# Substitutions in a nanobody against UPF0235 protein DRH97_03370

The nanobody covers a surface of the Chloroflexota UPF0235 protein DRH97_03370 formed by a short strand, two helices and the adjoining loops. Hydrophobic side chains and accessible backbone groups lie there among charged residues.

Target sequence: MRFAWRSRTVRHITTGDIVADEERSRITARIQPNARRSEVMGFTAGVLQVRIAAPPIKGKANDELMRLLSDVLGVSKSNLAIEKGITGRKKTIVITGLGQDRVVTLLKGH

Starting nanobody: EVQVVESGGGLVQPGGSLRLSCAASGFPSGSSILWMAWYRQAPGNQHERVAIIRIDGSISYRDSVKGRFTISRDNAKNTGYLQMNSLKSEDTAVYYCATAIKNLNPRIRVERYWGQGTQVTVSS

The predicted pose of the binder on its target:
Amino acid sequence: MRFAWRSRTVRHITTGDIVADEERSRITARIQPNARRSEVMGFTAGVLQVRIAAPPIKGKANDELMRLLSDVLGVSKSNLAIEKGITGRKKTIVITGLGQDRVVTLLKGH
Amino acid sequence: EVQVVESGGGLVQPGGSLRLSCAASGFPSGSSILWMAWYRQAPGNQHERVAIIRIDGSISYRDSVKGRFTISRDNAKNTGYLQMNSLKSEDTAVYYCATAIKNLNPRIRVERYWGQGTQVTVSS
């Protein structure tokens, strides 16, 4: 039996404590909601293509996107924030605590 | 069938040490371990991540355990460890090993597996 990870709202905050500045990374992602499964599809022209198994209503797709990226990157959801595009399909996402090259490598499936 | 089994919990006095082990097996062919993490849960609280080691070798710790806990993984990639030193009463919790697996090429799906947990009690 597996625990289901409960999504928690991810906000623009530093995890836990006041911490010395850690690495911040940014990616642009294009979201396809209402998918059968949540999947990272790869980069096209520098934009991450993501399918999300959630409807595009009331932040549900955003919550599922944060859950998926948290799992893929191995970071807490509190280290993920949507900087731009909260209501759009093209979003800028800030990742705290993991450098840009590592983020890109993990999202490419390396 | 994927199995994750923790061991090494117990009762220890403040300032003492314990070493937790996580044995993982039964992963499907073609999958890769994306990360291995230790979580803990005290009664009435939510799960909190204590430490994680990722496929690229990067490690992160919860601030409250930095300098006291060390996560590591066997080169065979099937066993992980959490060395816990300078234990405090607030470290009392059930400790869970969690392992995430991904498919390869070109799409990434993640499956998580938990162990049943091992109790750590820090009490005088």

All structures and outcomes here are computed, and binding has not been measured. Numbering is sequential along each chain and follows no antibody scheme. Residues belong to the binder unless labelled as the target's. Each round starts from, and is compared with, the best design so far.

1. What I to Y at position 52 and R to S at position 112 do together is sharply reduce predicted binding. Beforehand, I52 in CDR2 rests against target G74, and R112 in CDR3 forms a salt bridge with target D71. The variant cannot be placed reliably. Crowding by the tyrosine or loss of the charge pair could be responsible.

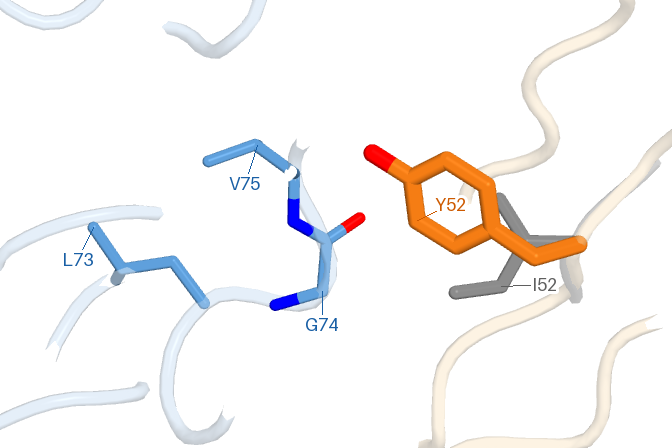
I to Y at position 52 is overlaid on the earlier pose, with the old side chain gray, the new one orange, and target L73, G74 and V75 blue. Here and below, any dashes link polar atoms that lie close in one sampled model; the text counts only contacts that most of the models share.

2. With I to T at position 108 and Y to F at position 113, both in CDR3, affinity is expected to drop steeply. I108 makes a backbone hydrogen bond with target V40 and nestles among target V40, V72, L107 and G109, whereas Y113 has no lasting contact. No dependable pose emerges, plausibly because the smaller, polar threonine fills this hydrophobic site poorly.

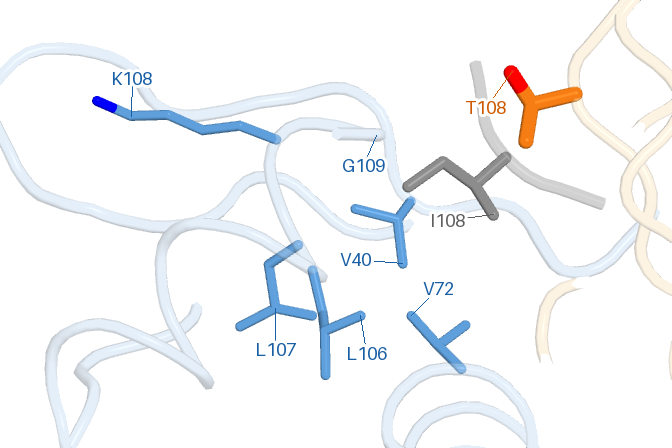
I to T at position 108 is overlaid on the earlier pose beside target V40, V72 and L107.

3. A to M at position 100 and R to A at position 107, both in CDR3, render the binder much stickier in the model. M100 gains a contact with target D71. A107 lies against target E39 and M41, giving up the arginine's salt bridge with target E39 but also its proximity to the positive target R51. As the pose shifts, W35 meets target G74, R49 leaves target V75, and R109 loses its salt bridge with target E39. Added packing and reduced repulsion may both contribute. Both substitutions are carried forward.

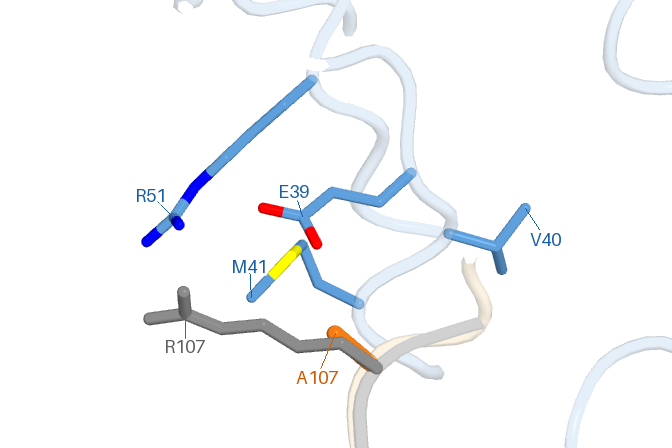
R to A at position 107 is shown with target E39, M41 and R51.

4. R to Y at position 112 brings a large predicted loss in complex formation. Tyrosine cannot replace the salt bridge with target D71, and the variant has no reliable placement. This single substitution suggests that the charge pair is important.

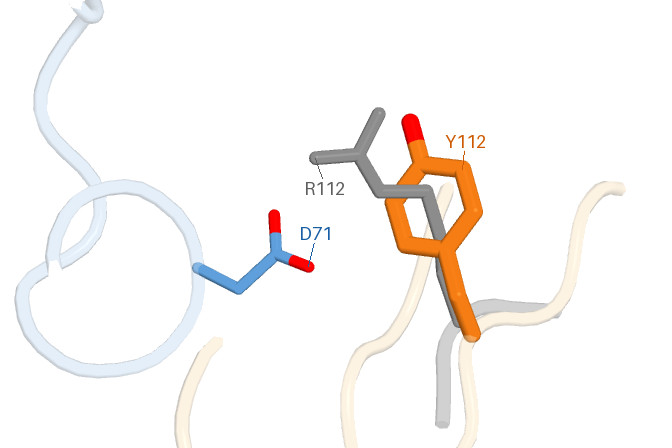
R to Y at position 112 is overlaid on the earlier pose beside target D71.

5. L to F at position 34 and M to K at position 100 put computed binding far below that of the best design so far. L34 in CDR1 ordinarily touches target V72, and M100 touches target D71. The new arrangement is uncertain, but the ring may be too bulky, or lysine may be costly to bury even near an aspartate.

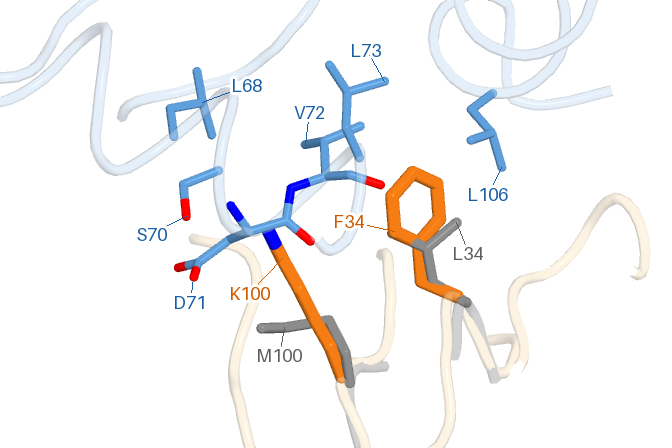
L to F at position 34 and M to K at position 100 are overlaid on the earlier pose near target D71 and V72.

6. With R to F at position 54 and I to K at position 108 in place, predicted binding falls sharply. R54 in CDR2 donates hydrogen bonds to the backbone of target L73 and G74, which a phenylalanine side chain cannot do. Lysine brings a charge to the hydrophobic site of I108. Either could explain why no convincing complex appears.

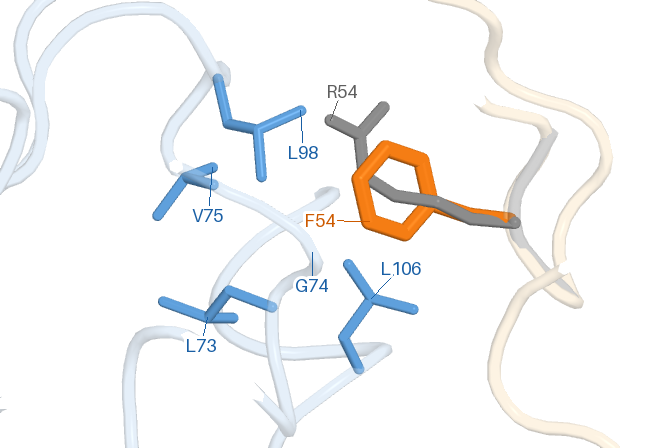
R to F at position 54 is overlaid on the earlier pose near target L73, G74, L98 and L106.

7. S to D at position 60 and K to R at position 102 essentially leave predicted binding as it was. Position 60 in CDR2 makes no stable contact in either form. In CDR3, the hydrogen bond from K102 to the backbone of target G109 gives way to glancing contacts with target L106 and K108. R109 regains its salt bridge with target E39, perhaps compensating. Neither substitution is kept.

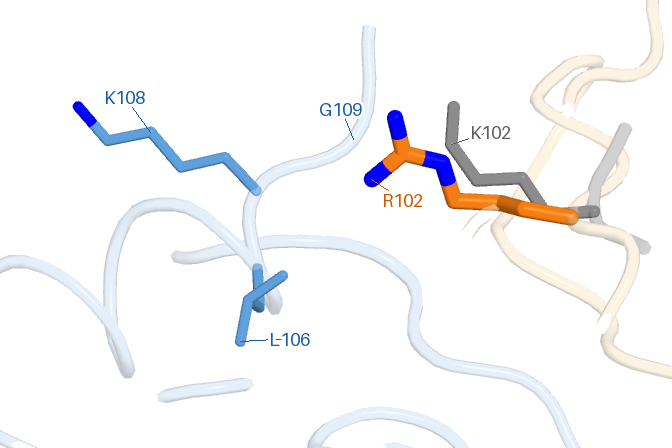
K to R at position 102 is shown with target L106, K108 and G109.

8. With L to A at position 34, affinity is expected to decrease greatly. The variant finds no trustworthy pose, and alanine is probably too short to reproduce the leucine's hydrophobic contact with target V72.

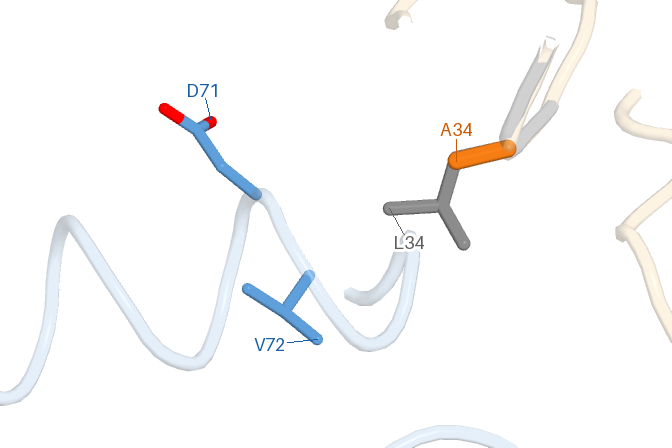
L to A at position 34 is overlaid on the earlier pose beside target D71 and V72.

9. L to R at position 34 and I to Y at position 55 render the modelled binder far less sticky. In a shifted pose, R34 hydrogen-bonds to the backbone of target V72 and L106. In CDR2, where I55 only grazes target L106, Y55 lies against it and bonds to the backbone of target T105. The new polar contacts apparently do not make up for the lost leucine packing.

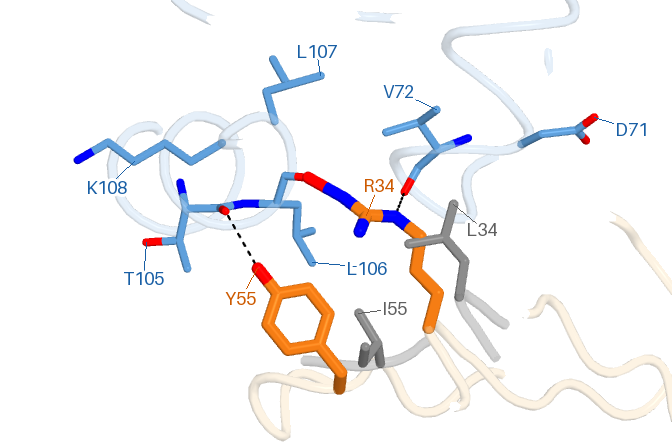
L to R at position 34 and I to Y at position 55 are shown with target V72, T105 and L106.

10. A to P at position 107 and R to Y at position 109 cause a large loss in predicted binding. The pose moves, with P107 still against target E39 and M41. Y109 retains the arginine's contact with target R37 but not with target E39, so removing a positive charge near that glutamate may be the cost.

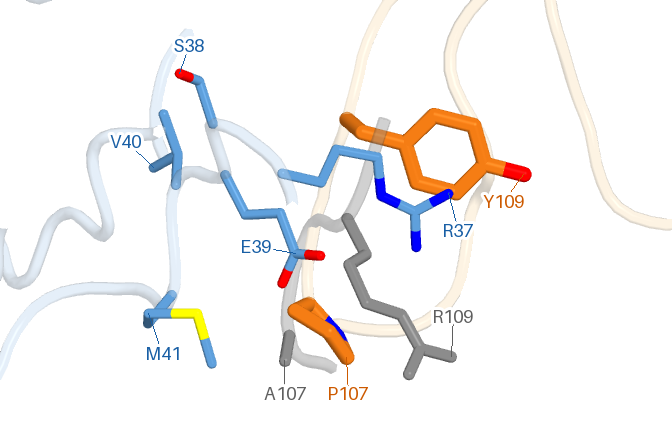
A to P at position 107 and R to Y at position 109 are shown with target R37, E39 and M41.

11. N to G at position 103 and L to P at position 104 lift computed binding above that of the best design so far. Neither CDR3 position holds a target contact before or after. Elsewhere, I55 gains contact with target H110, and K102 loses its hydrogen bond to target G109. The contacts do not clearly explain the gain, which may reflect loop shape. Both substitutions are carried forward.

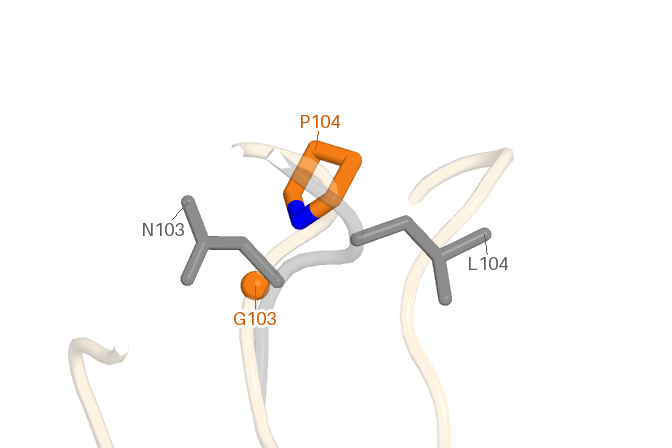
N to G at position 103 and L to P at position 104 are shown with no target residue close enough to draw.

12. With I to S at position 55 and A to P at position 107 in place, predicted binding stays about level. S55 trades packing against target H110 for a hydrogen bond to its backbone, and P107 still meets target E39 and M41. I108 loses contact with target V72 and gains target K108. The tolerance of proline here points to position 109 as the likelier problem in round 10. Neither substitution is kept.

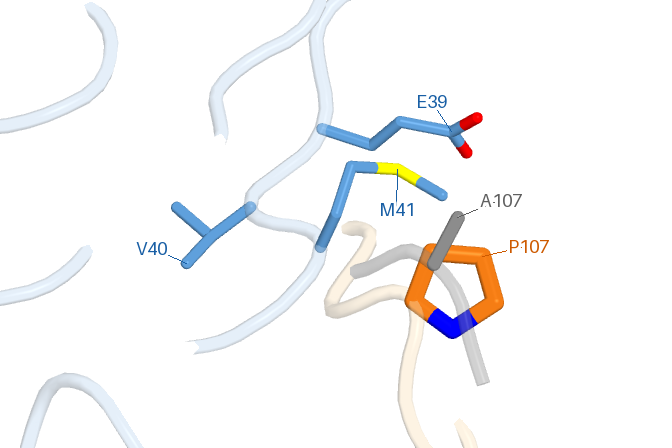
A to P at position 107 is shown with target E39, V40 and M41.

13. What N to G at position 105 does is boost predicted binding. This CDR3 position has no persistent target contact in either form, although R109 picks up packing against target E39. The effect is presumably indirect, as glycine permits turns that strain other residues. The substitution is carried forward.

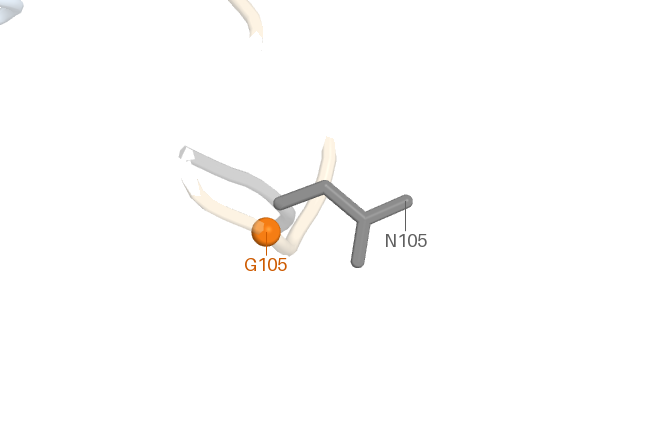
N to G at position 105 is shown with no target residue close enough to draw.

14. With D to T at position 56 and S to W at position 58, both in CDR2, affinity is expected to stay roughly put. T56 gives up the salt bridge with target R102, while W58 extends the serine's contact with target R102 to target T105 and L106. The broader packing may offset the lost charge pair and contacts shed by R54, I55 and R109. The pair is not retained.

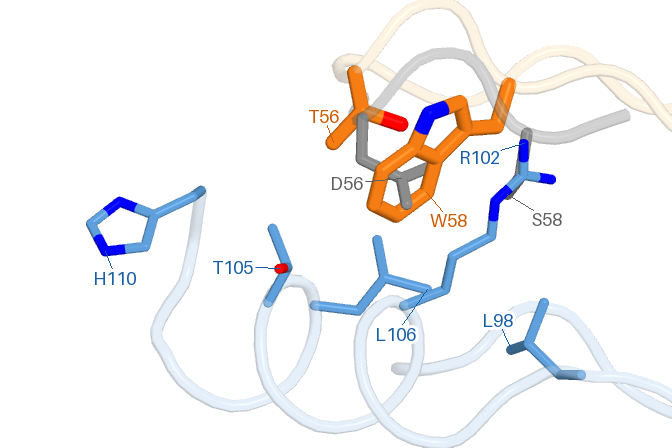
D to T at position 56 and S to W at position 58 are shown with target R102, T105 and L106.

15. A to Y at position 107 leaves the modelled binder about as sticky as before. The pose adjusts, and tyrosine lies against target E39 and M41 as alanine does, suggesting that small size is not essential here. A107 stays.

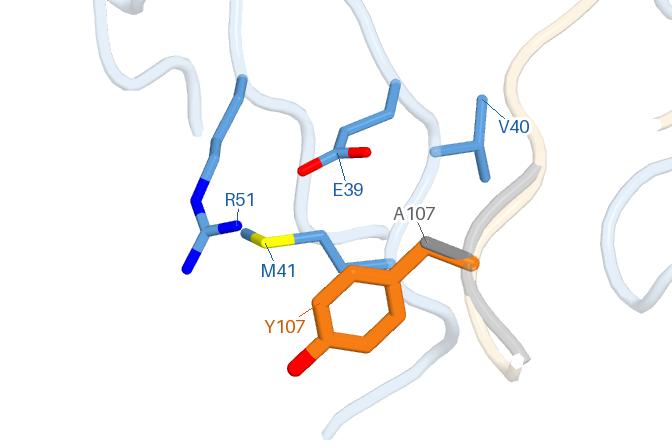
A to Y at position 107 is shown with target E39, M41 and R51.

16. S to E at position 58 and V to Y at position 110 produce a large predicted loss in complex formation. E58 keeps contact with target R102 and adds target L98. In CDR3, V110 touches target V72, whereas Y110 also reaches target L68 and hydrogen-bonds to target R67 and D71. These added contacts do not explain the loss, though the ring may be hard to accommodate against the helix.

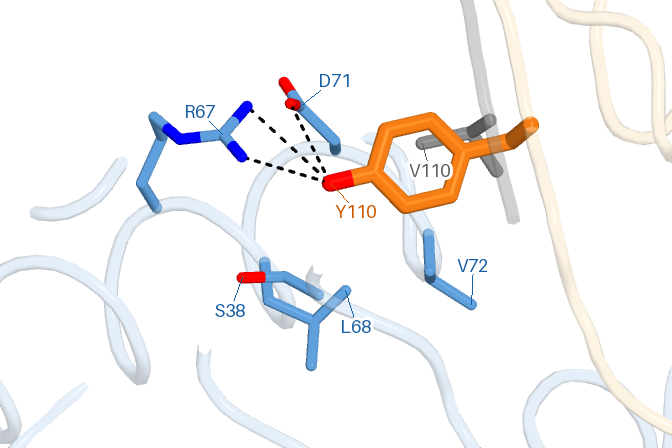
V to Y at position 110 is shown with target R67, L68, D71 and V72.

17. I to R at position 108 sends computed binding far below that of the best design so far. R108 keeps the backbone bond with target V40 and adds bonds to the backbone of target L106 and K108, but loses packing against target L107. The pose shifts, and R109 no longer rests against target E39. Together with rounds 2 and 6, this suggests that the site needs a hydrophobic side chain.

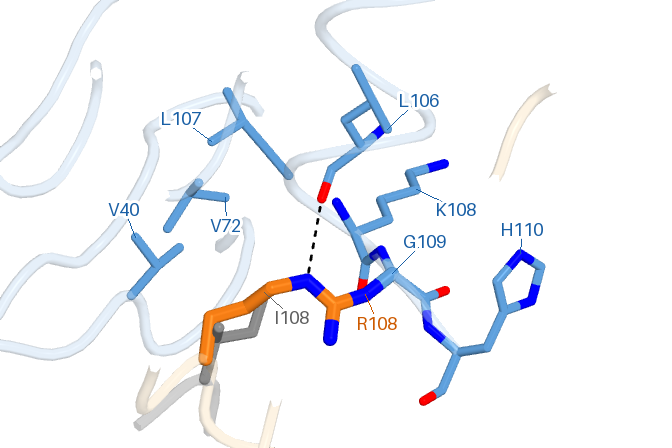
I to R at position 108 is shown with target V40, V72, L106, L107 and K108.

18. With G to L at position 103 and A to G at position 107 in place, predicted binding holds about steady. Position 103 still has no lasting target contact, and in a shifted pose G107 only brushes target E39, V40 and M41. The alanine's packing therefore seems to contribute little. Neither substitution is kept.

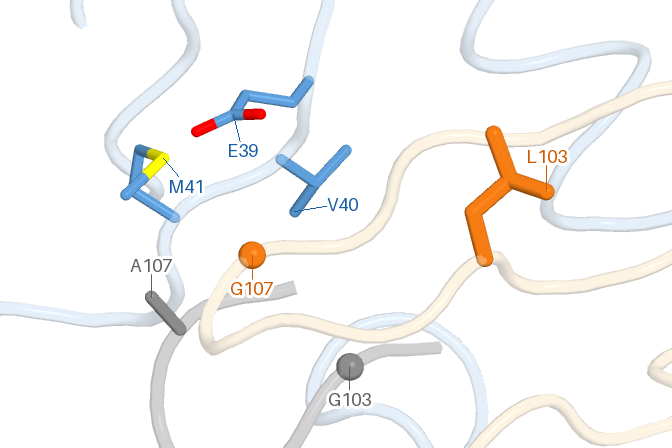
G to L at position 103 and A to G at position 107 are shown with target E39, V40 and M41.

The best design overall comes from round 13 and carries M100, G103, P104, G105 and A107. It is predicted to bind far better than the start, with a confidently modelled interface.

Final nanobody: EVQVVESGGGLVQPGGSLRLSCAASGFPSGSSILWMAWYRQAPGNQHERVAIIRIDGSISYRDSVKGRFTISRDNAKNTGYLQMNSLKSEDTAVYYCATMIKGPGPAIRVERYWGQGTQVTVSS

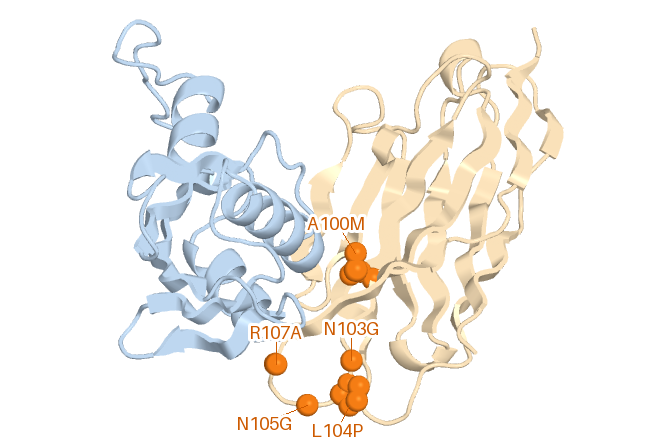
The whole final complex is shown with the target pale blue, the binder pale orange, and side chains that differ from the start as orange spheres.

Against this target, the predictions favor aliphatic side chains around target V72 and a positive charge opposite target D71. Single substitutions support I108, L34 and R112 most directly. Paired substitutions suggest, less firmly, keeping V110 against target V72, I52 and R54 at target G74, and R109 near target E39. W35 and R49 supply further hydrogen bonds to the target backbone but are untested.

The predictions also favor M100 combined with an uncharged residue at position 107, where size matters little, and glycine and proline in the stretch from 103 to 105, although G103 appears replaceable. They disfavor polar or charged residues at position 108, shortening L34 and replacing R112. Variants with aromatic rings at positions 34, 52, 54, 109 or 110 also fare poorly, though each carries a second substitution. In these models, extra hydrogen bonds do not compensate for disturbing the hydrophobic center of the interface.